# Substitutions in a nanobody against a bacterial winged helix-turn-helix protein

The target was a bacterial winged helix-turn-helix protein, or possibly one domain of it.

Target sequence: MNLSLITREAVLAAMAECDHVGRDRFLEIYGFERARRYVLRHDGVHYDSKAIIGVAHRYVTGHPLTAGEFSGGRRTVGRLLTRLGFDVVTDGPR

Starting nanobody, 114 residues: QVQLVESGGGLVQAEGSLRLSCLVSGDIGSPYILGWYRQAPGKQREFVARIDFFDYGIYADSVRGRFTISKDNSKKTLYLQMGSLQPEDTAVYYCRLDSSRDYWGQGTQVTVSS

Folding the sequences together gives this model.
């Protein structure tokens, strides 16, 4: 799975969509669960980092990733978001 | 290549109103988020409000109900209408454009006297 296609503006677009439709509806539409460990924090708003990246893929390729297609862990989603300049915080122990 | 220039700051009495403007020059991509941040002396810069390319606004709790963010795409201008101003709102206010990269204006001073 090549997450390197995900751009900063695609992440911003996914966040804007989440803000617009609401967190629970966003997760339901795209088939993601609430983040268990690593969350994207932006301007005091917390986002489910795996869901955001999955939907950001749609803004680059036209197709969202499903939850089963990639890992939401530190080395995948967390590293990508940090590289794109986003703040990723730990939402507690695992 | 992208420049942000804030204006409209000044001295205002408590309970007064003020409107800040941010002129965005250059070619801004889409998607994007425009926002206002502020920094009081000796404090960390804090989020005030932002508006996305869907025109959806998000506000810090401390300003909700008193401030309104808006934009005029034809004038390439972001606005912050500030009402019911209090001394605690005294700060330098910064415009931000977040897109493929992050751009900041130079800031405009707002001083609220009691």
């Amino acid at each position: 799975m090549n997450l390197s296609l995900i751009t900063r503006e695609a992440v911003l677009a996914a966040m804007a969509e989440c803000d617009h439709v609401g967190r629970d509806r966003f997760l339901e539409i795209y088939g993601f669960e609430r983040a268990r460990r690593y969350v994207l924090r932006h301007d005091g708003v917390h986002y489910d980092s795996k869901a955001i990246i999955g939907v950001a893929h749609r803004y680059v390729t036209g197709h969202p990733l499903t939850a089963g297609e990639f890992s939401g862990g530190r080395r995948t989603v967390g590293r990508l978001l940090t590289r794109l300049g986003f703040d990723v915080v730990t939402d507690g122990p695992r | 290549q992208v420049q942000l220039v804030e204006s409209g700051g000044g001295l205002v009495q408590a309970e007064g109103s003020l409107r800040l403007s941010c002129l965005v020059s250059g070619d801004i991509g889409s998607p994007y988020i425009l926002g206002w941040y502020r920094q009081a002396p000796g404090k960390q810069r804090e989020f005030v409000a932002r508006i996305d390319f869907f025109d959806y606004g998000i506000y810090a709790d401390s300003v909700r109900g008193r401030f309104t963010i808006s934009k005029d795409n034809s004038k390439k201008t972001l606005y912050l209408q500030m009402g019911s101003l209090q001394p605690e709102d005294t700060a330098v206010y910064y415009c931000r454009l977040d897109s493929s990269r992050d751009y900041w204006g130079q800031g405009t001073q707002v001083t609220v006297s009691s």

The site on the target comprised helical residues R8, E9, L12, A13, M15, A16, D19, H20 and Y59, strand residues H42, V45 and Y47, and loop residue D43. Numbering is sequential along each chain, not an antibody scheme. All structures were models, and every verdict on binding was a prediction from scoring the modelled interface, not a measurement. Each candidate was built from and compared with the best design so far, called the template.

1. The nanobody substitutions F54→Y and D98→T together underperformed badly in silico. In CDR2, F54 had rested against target A16 and E17; in CDR3, D98 had formed a salt bridge with target R8 and touched L12. The candidate could not be placed reliably. Losing the salt bridge was a plausible cause, though the substitutions were not separated.

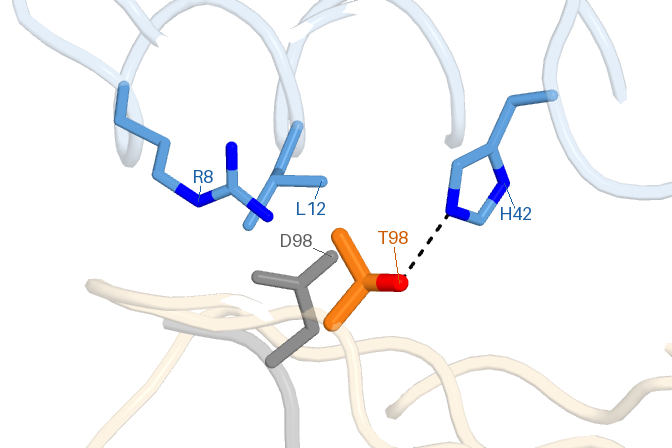
D98→T near target R8, L12 and H42, with the old side chain gray, the new one orange and target residues blue, as in all close-ups. In every panel, a dashed line is a polar contact in that particular model; a bond that most other predictions lack is treated as absent in the text.

2. S30→K, in CDR1, was inferior by the score. Neither serine nor lysine made a lasting contact with the target, so the contacts did not explain the decline.

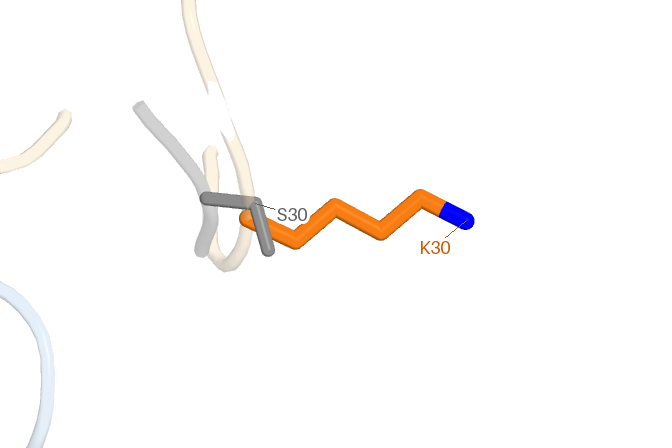
S30→K, with no target residue close enough to draw.

3. With I58→Y in CDR2, the candidate was far inferior by the score. Isoleucine had fitted against target D19 and V45, whereas tyrosine yielded no dependable binding geometry. Its larger ring may have crowded that space.

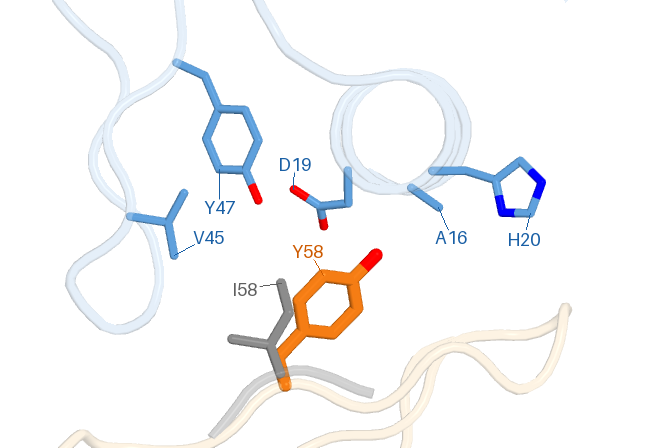
I58→Y overlaid on the template's pose, near target A16, D19, H20, V45 and Y47.

4. Pairing S30→K with P31→Y in CDR1 greatly outperformed the template in silico. Y31 kept proline's contacts with target E9 and A13 and also reached Y59, while nanobody S100 settled against target E9. K30 still had no stable partner. Since S30→K alone had hurt, the gain probably came from tyrosine covering more helical surface. Both substitutions entered the template.

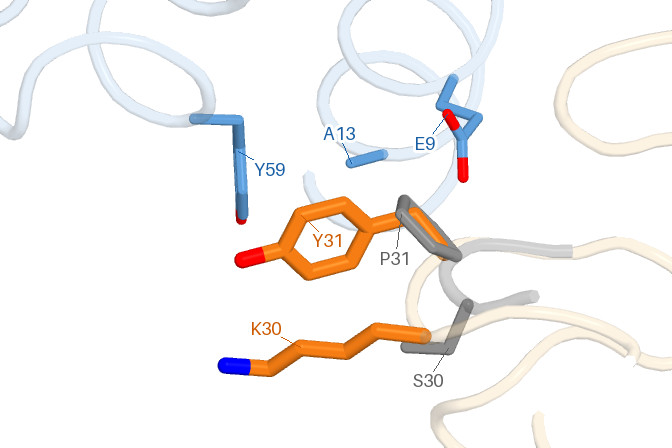
P31→Y and S30→K, with target E9, A13 and Y59.

5. R50→H and Y56→F, both in CDR2, gave a candidate that underperformed in silico. R50 had formed salt bridges with target D19 and D43 and hydrogen bonds with H42 and Y47. Histidine, shorter and mostly neutral, engaged only target D43, through a hydrogen bond and packing. F56 still leaned on target D19, so the shrunken network at position 50 seemed the likelier cause.

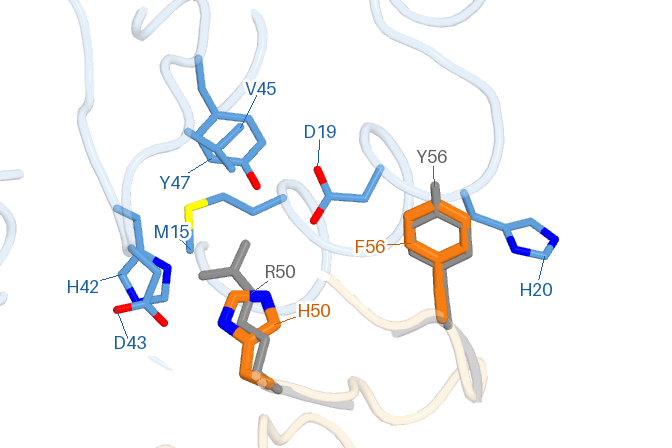
R50→H and Y56→F, with target M15, D19, H20, H42, D43, V45 and Y47.

6. The combination of F54→K and R96→Y was superior by the score. In CDR3, R96 had put positive charge near target R8; tyrosine removed that repulsion and hydrogen-bonded to target D43. K54 gave up phenylalanine's packing against target A16 and E17 and merely grazed H20, and nanobody S100 lost its packing with target E9. The chemistry pointed to Y96, but neither substitution was tested alone. Both were carried forward.

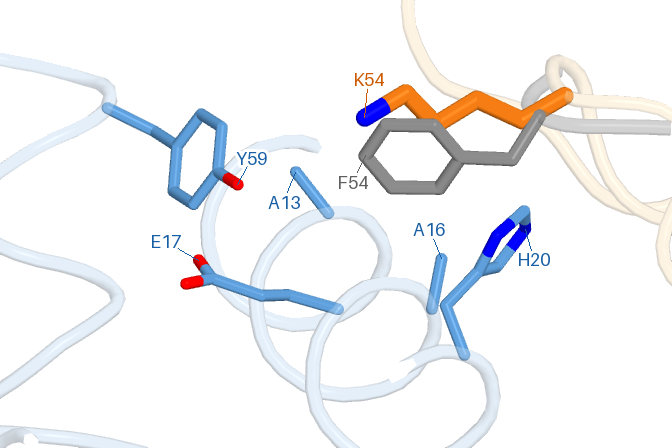
F54→K, with target A13, A16, E17, H20 and Y59.

7. Y96→Q with R101→H, both in CDR3, underperformed by a wide margin in silico. Q96 lost the hydrogen bond to target D43, and H101 lost arginine's faint contact with target R8. Nanobody R50 and D98 also each lost a hydrogen bond to target H42. S100 regained its packing against target E9, which apparently could not offset the weakened polar network.

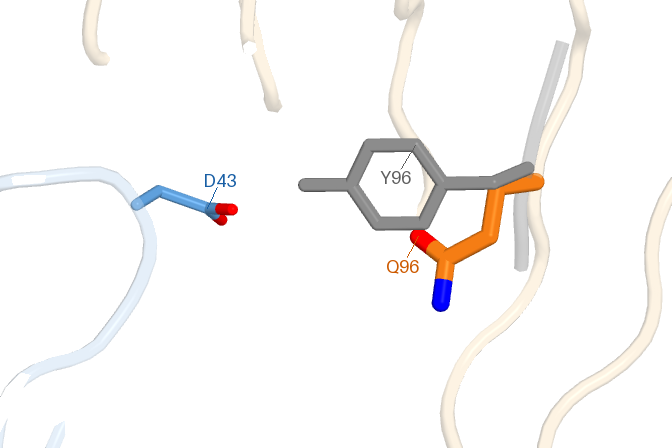
Y96→Q, with target D43.

8. Introducing G29→F and Y96→N left the candidate much inferior by the score, with no credible placement on the target. In CDR1, G29 had only brushed target E9. Phenylalanine might have strained that loop, or asparagine might have been too short to replace tyrosine's hydrogen bond to target D43.

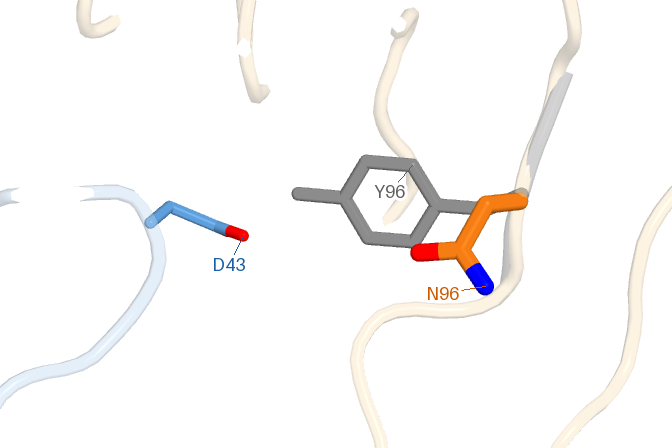
Y96→N overlaid on the template's pose, near target D43.

9. D102→V, in CDR3, outperformed the template in silico. Aspartate had made no persistent target contact, and valine only skimmed target R8. So small a contact hardly explained the gain; an effect on loop shape or overall charge was possible. V102 joined the template.

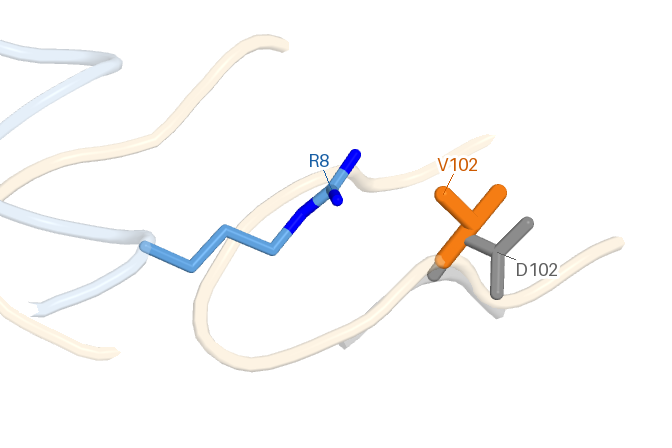
D102→V, with target R8.

10. The candidate carrying Y56→L and D98→L was far inferior by the score. L56 preserved contact with target D19 and H20. L98 lay against target L12 and H42 but could supply neither aspartate's salt bridge to R8 nor its hydrogen bond to H42. Nanobody I58 also lost its packing with target V45. As in candidate 1, this suggested that position 98 needed its charge.

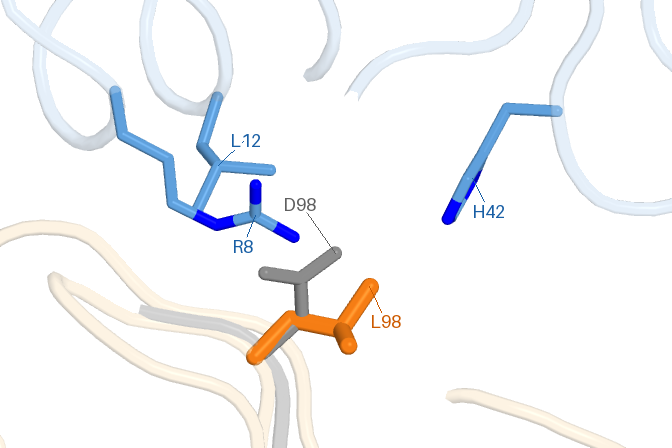
D98→L, with target R8, L12 and H42.

11. I33→T in CDR1, together with I58→V, underperformed in silico. I33 had lightly touched target L12, M15 and H42; threonine kept only L12. V58 met target D19 instead of V45, and nanobody R50 lost its hydrogen bonds to target H42 and its packing against D43. Nanobody Y56 gained a hydrogen bond to the backbone of target D19, and S99 packed against target E9. The smaller side chains may have let the interface shift unfavorably.

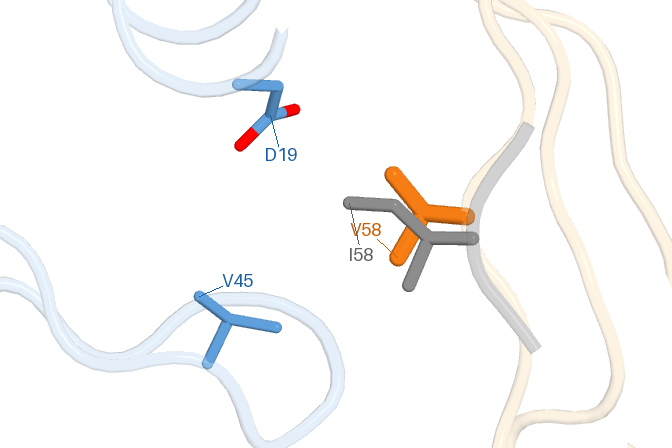
I58→V, with target D19 and V45.

12. After I33→L and R50→I, the design underperformed severely in silico. The nanobody adopted a different pose, with I50 against target Y59 and L33 in marginal contact with target E17, Y30 and R58. Arginine's bonds to target D19, D43, H42 and Y47 were gone, suggesting that they had helped fix the original orientation.

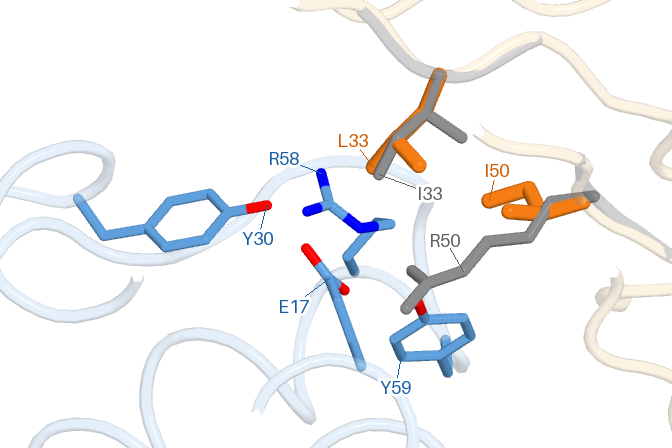
R50→I and I33→L, with the old binder overlaid on the new pose, near target E17, Y30, R58 and Y59.

13. The single CDR3 substitution S99→D proved far inferior by the score. Serine had sat in loose contact with target R8, E9 and L12; with aspartate, no trustworthy pose emerged. An acid beside target E9 and nanobody D98 may have been repelled, despite the nearby target arginine.

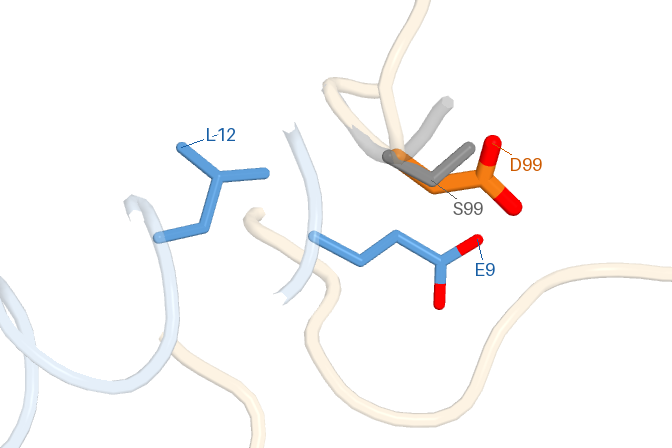
S99→D overlaid on the template's pose, near target E9 and L12.

14. Y56→K plus S100→K was about level with the template by the score and was not kept. K56 retained target D19 but lost H20. In CDR3, serine's slight contacts with target R8 and E9 gave way to lysine packing against E9. Neither lysine formed a salt bridge, and small gains and losses may have cancelled.

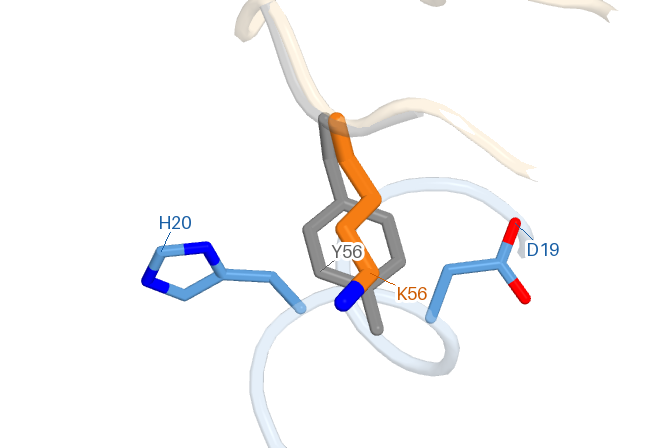
Y56→K, with target D19 and H20.

15. Combining F53→N in CDR2 with Y96→P produced a candidate that heavily underperformed in silico and had no convincing pose. F53 had covered target A13 and A16, a nonpolar patch ill suited to asparagine. Proline could not reproduce tyrosine's hydrogen bond to target D43 and might have distorted the base of CDR3. Either could have been responsible.

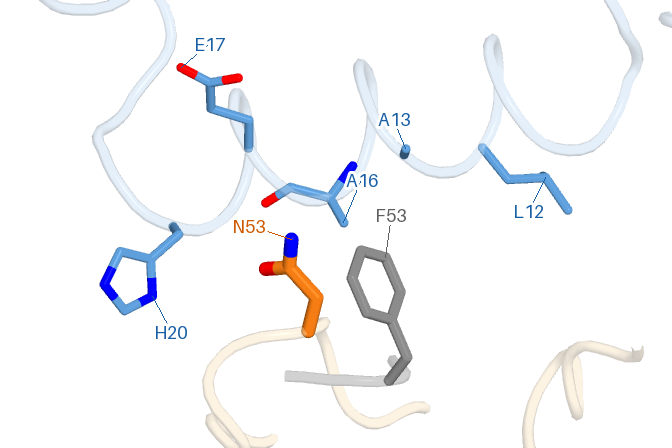
F53→N overlaid on the template's pose, near target L12, A13, A16, E17 and H20.

16. K30→R performed essentially the same as the template in silico and was not adopted. Both basic side chains only grazed target E9, consistent with a peripheral position.

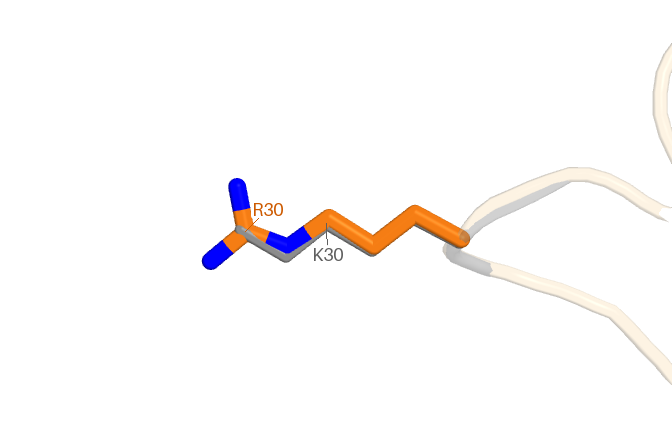
K30→R, with no target residue close enough to draw.

The best design overall was candidate 9, carrying S30→K, P31→Y, F54→K, R96→Y and D102→V. It was far superior to the starting nanobody by the score, and its interface was predicted with confidence.

Final sequence: QVQLVESGGGLVQAEGSLRLSCLVSGDIGKYYILGWYRQAPGKQREFVARIDFKDYGIYADSVRGRFTISKDNSKKTLYLQMGSLQPEDTAVYYCYLDSSRVYWGQGTQVTVSS

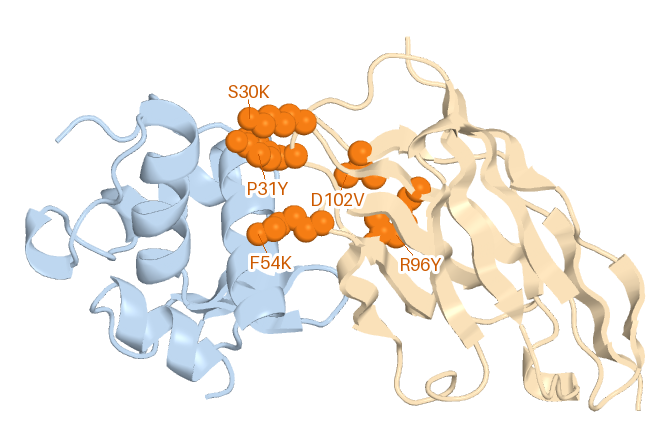
The final complex, with the target pale blue, the binder pale orange and side chains differing from the start as orange spheres.

For this target, the predictions favored two charged anchors on the nanobody: R50, bridging target D19 and D43 while hydrogen-bonding to H42 and Y47, and D98, pairing with target R8 and H42. Target D43 was further held by hydrogen bonds from nanobody Y96 and framework Y37, with framework F47 alongside. Aromatic side chains suited the helical face, with nanobody Y31 over target E9, A13 and Y59, and F53 over A13 and A16. Isoleucine at nanobody position 58 suited target V45, and valine was preferred to aspartate at 102. Position 56, against target D19 and H20, appeared more tolerant, and 30 accepted lysine or arginine.

The predictions argued against an acid at nanobody position 99, tyrosine at 58, and replacing R50, D98 or Y96. Those three were only ever replaced alongside another substitution, so their individual importance remained an inference.